Scientist: The target is large ribosomal subunit protein bL21, from the Microgenomates group.

Target sequence: MKYAIIATSGTQYKIEENQIITVDKLEGEKDSTGKITSILLVVDDDKIEIGNPTVKNATVEYQIINQYQGDKVRVSKFKAKSRYRKTMGFRAQLTDIKIIKINL

Starting nanobody, numbered sequentially along the chain: QVQLQESGGGLVQAGGSLTLSCAVSGLISSISLIGWFRQAPGKEREFVAAIRWRGGYTYYTDSVKGRFTISRDNAKNTVFLQMNSLKPEDTAVYYCAAVVPPRGYNIMAEDEYNYWGQGTQVTVSS

Here is the predicted structure of the unmutated complex.
Amino acid sequence: MKYAIIATSGTQYKIEENQIITVDKLEGEKDSTGKITSILLVVDDDKIEIGNPTVKNATVEYQIINQYQGDKVRVSKFKAKSRYRKTMGFRAQLTDIKIIKINL
Amino acid sequence: QVQLQESGGGLVQAGGSLTLSCAVSGLISSISLIGWFRQAPGKEREFVAAIRWRGGYTYYTDSVKGRFTISRDNAKNTVFLQMNSLKPEDTAVYYCAAVVPPRGYNIMAEDEYNYWGQGTQVTVSS
Repeated sequence: MKYAIIATSGTQYKIEENQIITVDKLEGEKDSTGKITSILLVVDDDKIEIGNPTVKNATVEYQIINQYQGDKVRVSKFKAKSRYRKTMGFRAQLTDIKIIKINL
Repeated sequence: QVQLQESGGGLVQAGGSLTLSCAVSGLISSISLIGWFRQAPGKEREFVAAIRWRGGYTYYTDSVKGRFTISRDNAKNTVFLQMNSLKPEDTAVYYCAAVVPPRGYNIMAEDEYNYWGQGTQVTVSS
């Protein structure tokens, strides 16, 4: 069992090699590769490396699959003793990446 | 509510081709992603391919890349899985599944898909 917890743009992700995940925008063109160094935890069978705050020298290699805008995000609010709904339009800038390798 | 119905399964010889169809109905405007999963006897259900409802971006597991093609016919609300160069290890029940937000981040995780079809059997003989 091999996985890591990574942090990017204020969000944490549990990832494994060969997964395809959607994250907040990362710079780069389709098919280019990159590295994430903000690694909070790596588990490789019985070997566990816990970051303080990050795991030193750990990296996650990825390939960019796609760059796009997400669907509109709708926000609803409720007030006591009344129902109030307001839909606000926002489209996240998103990147799909394939996890190539988790390096310790 | 989203309903998914697979069709096109059957018996095919190794090296052959087969096209699976997934008819999509119900609250279609809420769908973000349609995927195909497969489950061989005694194995966990595994991701095969997916297509984003808007934009048409496609994703494949490594073992099918170059052999399988996922596509969509917007006019018919149908997603296809074209399977070429079939191998005996492709033998499985194939499931169509949909993601309706809110969703997580892992396109390949079956628990991200909240609507499922009944499955169609594909058998590849050697």

Colleague: Every structure and binding outcome here is computed, not measured.

Scientist: What do Y105T, N106R and M108V do together in the nanobody's CDR3?

Colleague: Y105 lies against target Y13 and I21 and hydrogen-bonds to the backbone of K14 and T22. N106 touches target I21, and M108 covers Q19 and I20. Computed binding goes down sharply. No reliable complex emerges, perhaps because so much of the loop's contact surface changes at once.

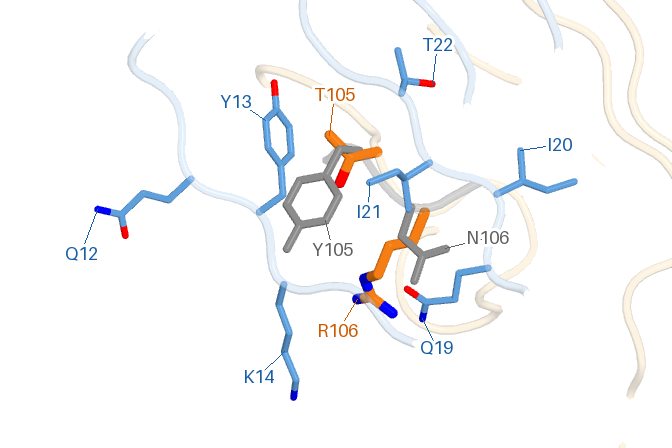
Y105T and N106R near target Y13, K14 and I21, with old side chains gray, new ones orange and target residues blue. Only one of the repeated predictions is pictured each time, with dashes for its possible hydrogen bonds; the text goes by what most predictions agree on, which may be fewer bonds.

Scientist: How about Y57G, Y59R and Y105G?

Colleague: Besides Y105, these replace two CDR2 tyrosines. Y57 rests against target N66 and Y68, while Y59 touches I20 and I65 and hydrogen-bonds to D96. The mutant is predicted to bind far more weakly. Its placement is uncertain, but losing three rings probably removes much of the packing.

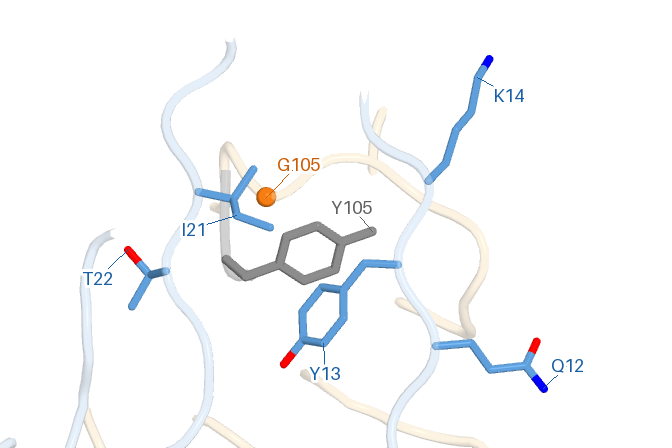
Y105G beside target Y13, K14, I21 and T22.

Scientist: And R52H, Y57W and R103G?

Colleague: R52, in CDR2, forms a salt bridge with target D96 and hydrogen bonds with T22 and Y68. Y57 meets target N66 and Y68, and R103 in CDR3 has no lasting contact. The combination is predicted to weaken binding. W57 keeps the same neighbors, and H52 hydrogen-bonds to target Y68 and D96, but the T22 bond and D96 salt bridge disappear. The shorter, mostly neutral histidine may be responsible, even though nanobody R54 gains a salt bridge to target D71.

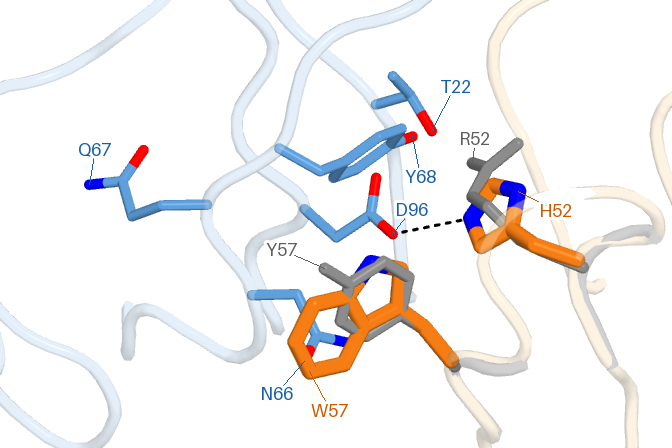
R52H and Y57W among target T22, N66, Y68 and D96.

Scientist: What about R52Y with R103V and N106M?

Colleague: R52 bridges target T22, Y68 and D96, R103 is free, and N106 touches target I21. This set is predicted to be strongly deleterious. There is no trustworthy structure to inspect, though tyrosine cannot supply a positive charge for target D96.

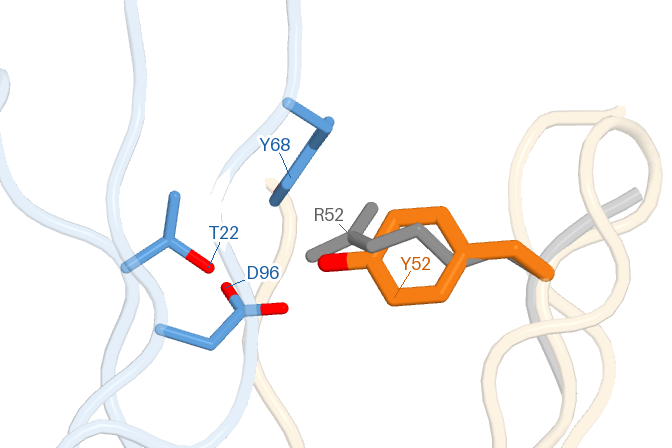
R52Y laid onto the parent's pose, near target T22, Y68 and D96.

Scientist: Suppose the mutations are R52F and Y59V.

Colleague: Both original side chains make polar contacts with target D96. Computed binding drops steeply, and the nanobody finds no dependable position. Neither replacement side chain can hydrogen-bond, so the acid may be left without partners.

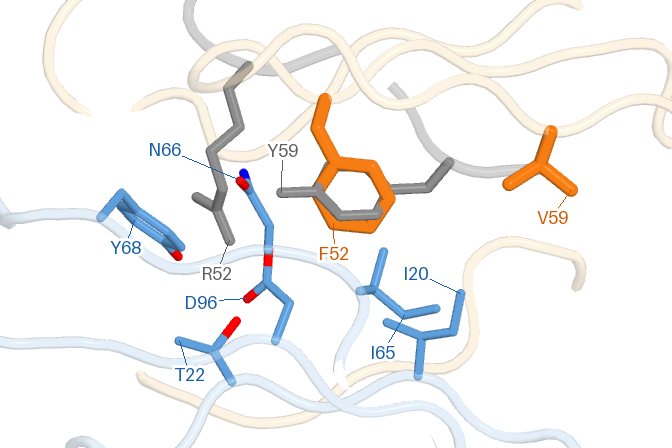
R52F and Y59V around target I20, T22, Y68 and D96.

Scientist: What happens with R54T, Y105S and M108Q?

Colleague: R54 in CDR2 only grazes target D71, while Y105 and M108 cover the patch formed by target Y13 and Q19 to I21. Much weaker binding is predicted. The model cannot settle on a complex, but smaller or more polar side chains plausibly suit that partly greasy patch less well.

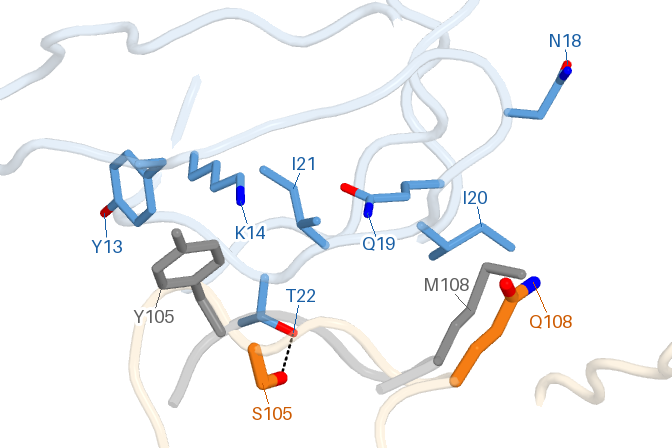
Y105S and M108Q near target Y13, Q19, I20 and I21.

Scientist: How does the mutant with G55L, Y57F and G104H fare?

Colleague: Neither glycine, in CDR2 or CDR3, has a steady contact, and Y57 lies against target N66 and Y68. This mutant is predicted to bind more tightly and becomes the parent. L55 now reaches target Y68, F57 keeps the tyrosine's contacts, and H104 has no stable partner. Nanobody R54 also gains a salt bridge to target D71 and a hydrogen bond to the G70 backbone. Extra hydrophobic cover for target Y68 may help, though no mutation is tested alone.

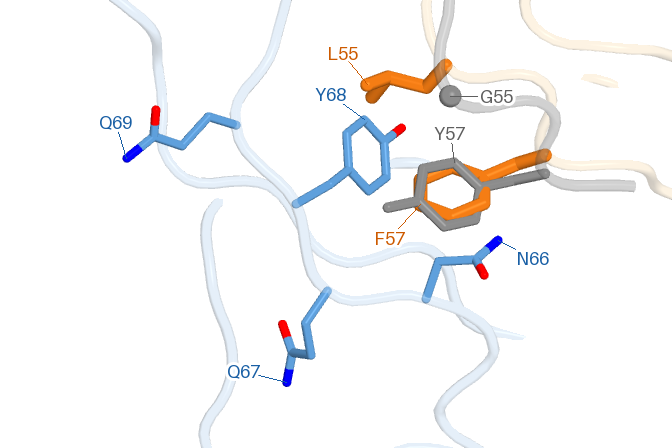
Y57F and G55L beside target N66 and Y68.

Scientist: On that parent, what do S32T and P101R do?

Colleague: S32 in CDR1 brushes target D71, and P101 in CDR3 makes no sustained contact. Computed binding goes down. The replacements engage the target no differently, but nanobody Y105 loses its hydrogen bond to the backbone of target K14. The loop may have shifted, though the contacts explain little.

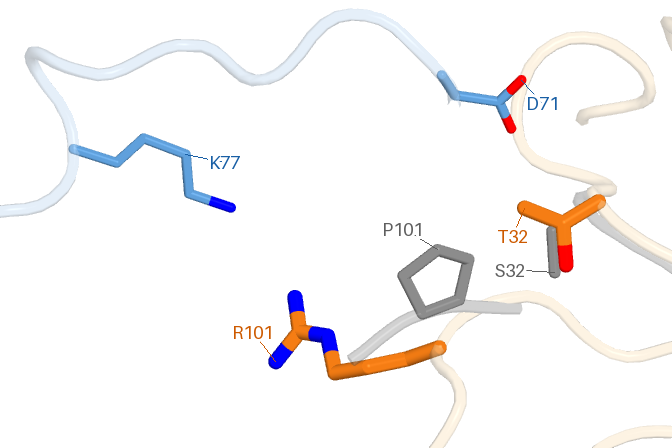
S32T and P101R, with target D71 and K77.

Scientist: What about R52N, Y59F and Y105R?

Colleague: R52 and Y59 both bond to target D96, and Y105 sits against target Y13 and I21. These mutations are predicted to weaken binding severely. No credible arrangement is found. Losing both the charge and the hydroxyl that face target D96 is one likely cost.

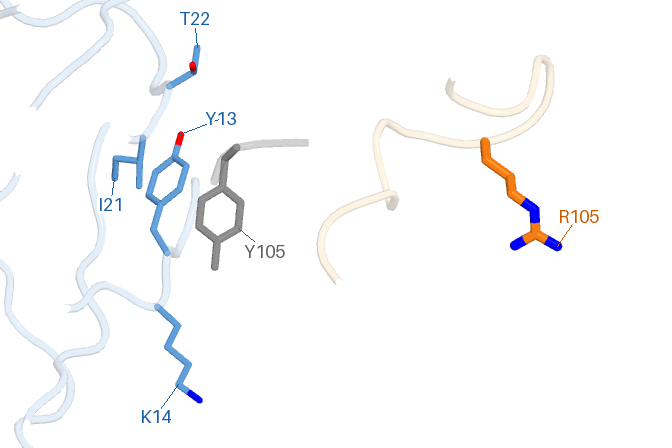
Y105R laid onto the parent's pose, near target Y13, K14, I21 and T22.

Scientist: And V99I with P102G?

Colleague: Neither CDR3 residue holds a contact with the target. The pair is predicted to be about neutral, so the parent stays. G102 skims target V73, and nanobody S32 and Y59 gain hydrogen bonds to target D71 and N66, respectively. Meanwhile nanobody I107 loses its backbone bond to target I20, so gains and losses may cancel.

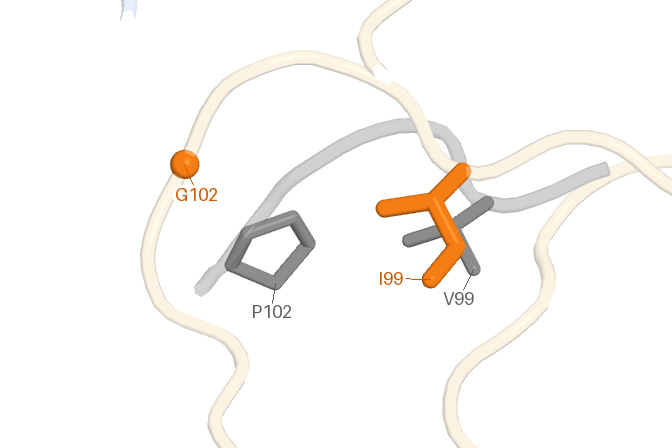
P102G and V99I, with no target residue close enough to draw.

Scientist: What comes of R54T, L55F and Y105S?

Colleague: In this parent, R54 binds target D71 and the backbone of Q69 and G70. L55 touches target Y68, and Y105 meets Y13 and I21. Computed binding falls a long way, leaving no reliable complex. R54T and Y105S also appeared together in an earlier mutant with a similar result, which casts suspicion on them without separating their effects.

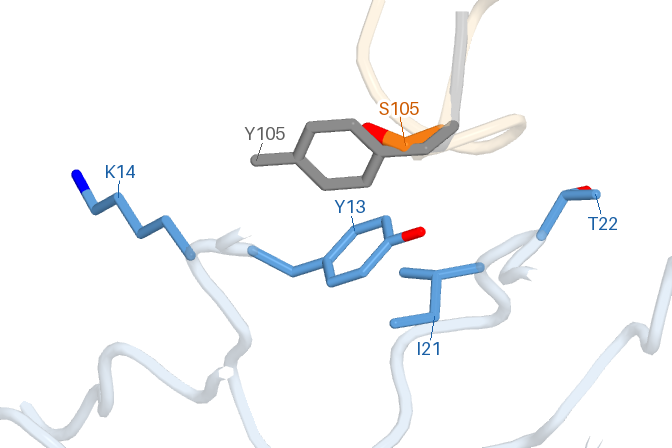
Y105S beside target Y13, K14, I21 and T22.

Scientist: Does Y105W with N106A change things?

Colleague: Both original residues touch target I21, and Y105 also contacts Y13 and bonds to the K14 and T22 backbone. The pair is predicted to be deleterious. W105 fits against target Y13, K14 and I21 and keeps the T22 bond, but loses the one to K14. A106 makes no steady contact. A large ring seems to be accommodated, and either lost interaction could explain the decline.

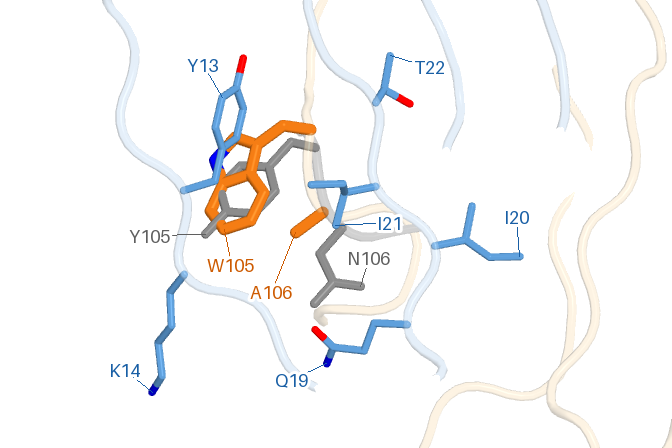
Y105W and N106A near target Y13, K14, I21 and T22.

Scientist: What about V99I, P101R and E112D?

Colleague: All three positions are in CDR3, with no regular target contact. Together the mutations are predicted to strengthen binding, and this mutant becomes the parent. The new side chains make no steady contacts either, but others rearrange. Nanobody R103 reaches target L94, H104 reaches S9, and Y59 bonds to N66, while Y105 lets go of target Y13, K14 and I21. I infer a reshaped loop, with no single mutation clearly responsible.

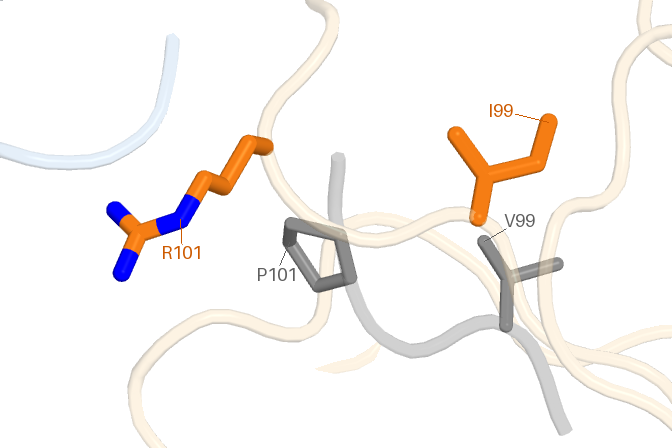
V99I and P101R, with no target residue near enough to show.

Scientist: What do S32T and P102G do in this background?

Colleague: Here S32 hydrogen-bonds to target D71, and P102 has no persistent contact. Computed binding goes up, and both mutations are carried forward. T32 keeps the bond. Nanobody R103 trades target L94 for a salt bridge with D24, and H104 gains target Y13. Glycine may give the loop room to settle. Both mutations appeared earlier in mutants that brought no gain, so context seems to matter.

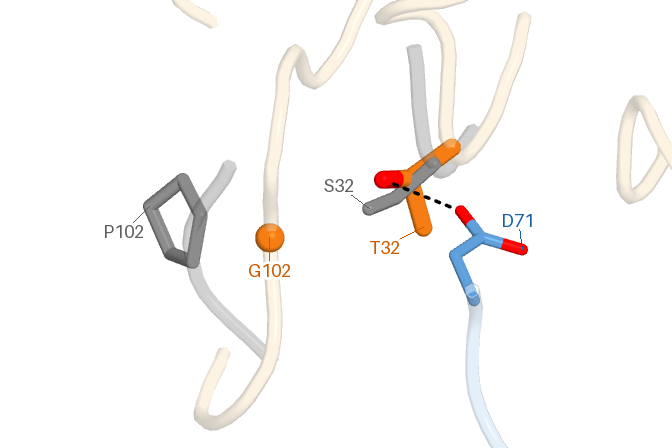
S32T and P102G, with target D71.

Scientist: How about F57M and R103K?

Colleague: F57 lies against target N66 and Y68, while R103 pairs with D24 and touches A92. Computed binding is essentially unchanged, and the parent is kept. M57 preserves the packing, whereas K103 only brushes target D24 and its surroundings. Position 57 apparently needs no aromatic ring, and that salt bridge may be dispensable.

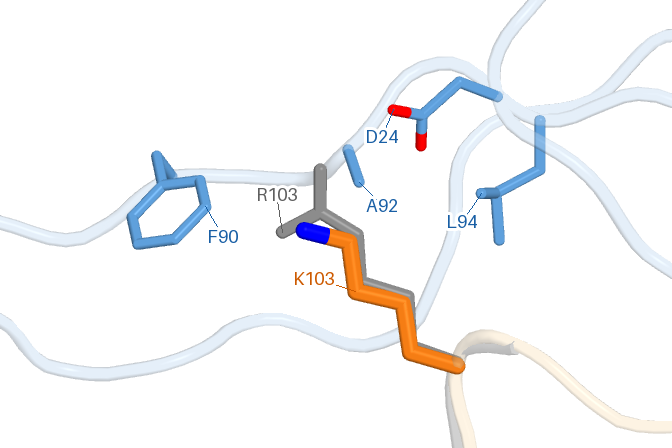
R103K near target D24, F90, A92 and L94.

Scientist: And T32I, L55V and F57L?

Colleague: T32 bonds to target D71, and L55 and F57 both cover target Y68. The mutant is predicted to bind much more weakly. L57 still meets target N66 and Y68, but V55 falls short and I32 has no hydroxyl for D71. Nanobody Y59 also loses its bond to target N66. These losses probably add up.

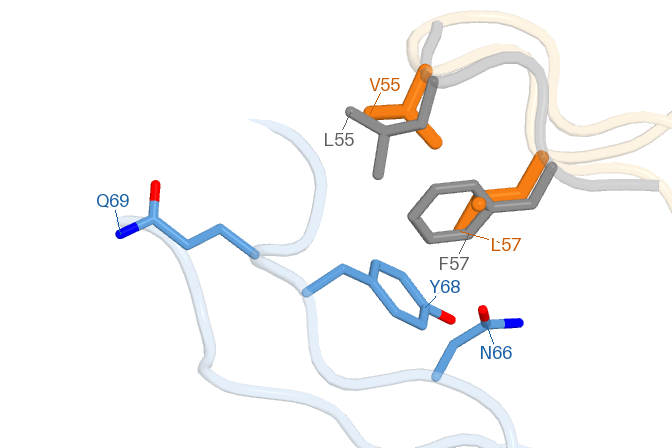
F57L and L55V beside target N66, Y68 and Q69.

Scientist: What follows from T32D, F57Y and H104V?

Colleague: T32 bonds to target D71, and F57 touches N66 and Y68. H104 now nestles among target S9, T11, Y13, V23 and D24, hydrogen-bonding to that acid. Computed binding goes down substantially. D32 puts a negative charge beside target D71, and V104 retains only Y13 and V23. Y57 keeps the same contacts, so repulsion and a poorly filled site are the likelier causes.

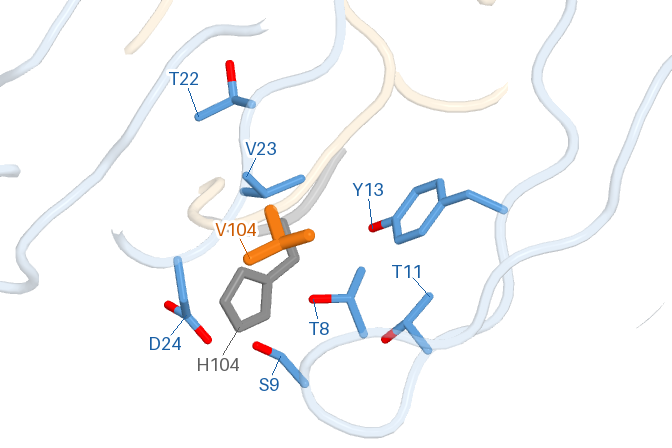
H104V among target S9, T11, Y13, V23 and D24.

Scientist: What about R52Y with Y105N?

Colleague: R52 still links target T22, Y68 and D96. Y105 now lies against target T22 and pairs with its backbone. The mutations are predicted to be highly deleterious. Y52 touches target Y68 but loses all the arginine's polar bonds. N105 keeps only the backbone bond, and nanobody H104 slips off target S9 and T11. Losing arginine's charge and reach would fit every replacement at 52, although none comes alone.

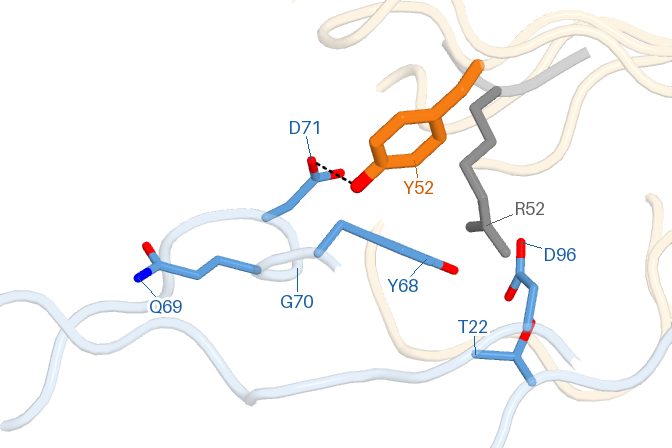
R52Y near target T22, Y68 and D96.

Scientist: And R54K, N106R and M108A?

Colleague: R54 holds target D71 and the Q69 and G70 backbone. N106 hydrogen-bonds to target Q19 and the K14 backbone and touches I21, while M108 covers Q19 and I20. Far weaker binding is predicted, with no dependable structure. Lysine may not reproduce arginine's bonding, arginine may crowd position 106, and alanine offers little packing surface.

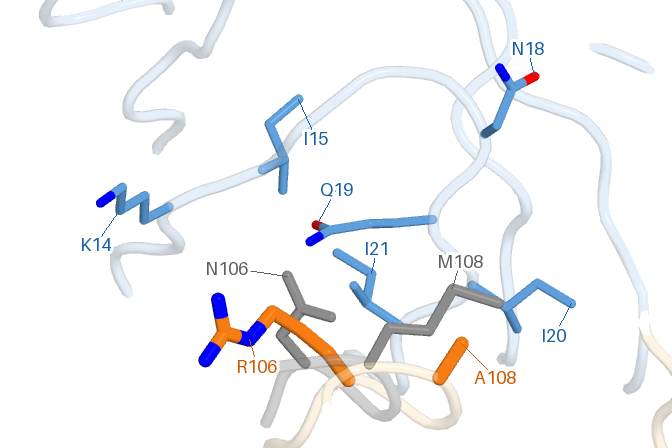
N106R and M108A near target K14, Q19, I20 and I21.

Scientist: Which design comes out best overall?

Colleague: The one carrying S32T, G55L, Y57F, V99I, P101R, P102G, G104H and E112D. It is predicted to bind far more tightly than the starting nanobody, with a confidently modelled interface.

Final sequence: QVQLQESGGGLVQAGGSLTLSCAVSGLISSITLIGWFRQAPGKEREFVAAIRWRLGFTYYTDSVKGRFTISRDNAKNTVFLQMNSLKPEDTAVYYCAAIVRGRHYNIMAEDDYNYWGQGTQVTVSS

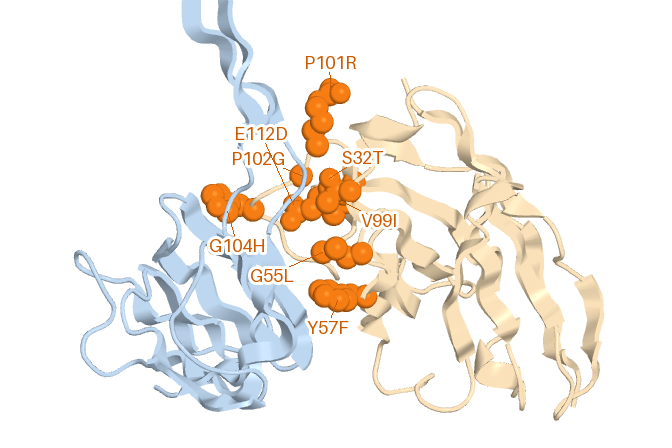
The final complex, with the target pale blue, the nanobody pale orange and side chains that differ from the start as orange spheres.

Scientist: So what does this target want from a binder?

Colleague: In CDR2, the predictions favor R52 and Y59 as polar partners for target D96, with the arginine also reaching T22 and Y68. They favor leucine at 55 and a sizable hydrophobic side chain at 57, such as phenylalanine or methionine, over target Y68. Target D71 is met by nanobody R54 and a small hydroxyl side chain at 32.

In CDR3, they favor backbone pairing from nanobody Y105 and I107 to target T22 and I20. Around that sit H104, filling the site by target Y13 and D24, N106, supplying hydrogen bonds, and M108, covering target Q19 and I20. Positions 99 to 102 may matter through loop shape.

The predictions argue against replacing nanobody R52, R54 or Y105, shrinking 55, 104 or 108, and putting an acid beside target D71. Because the mutations always come in groups, each single-position preference remains an inference.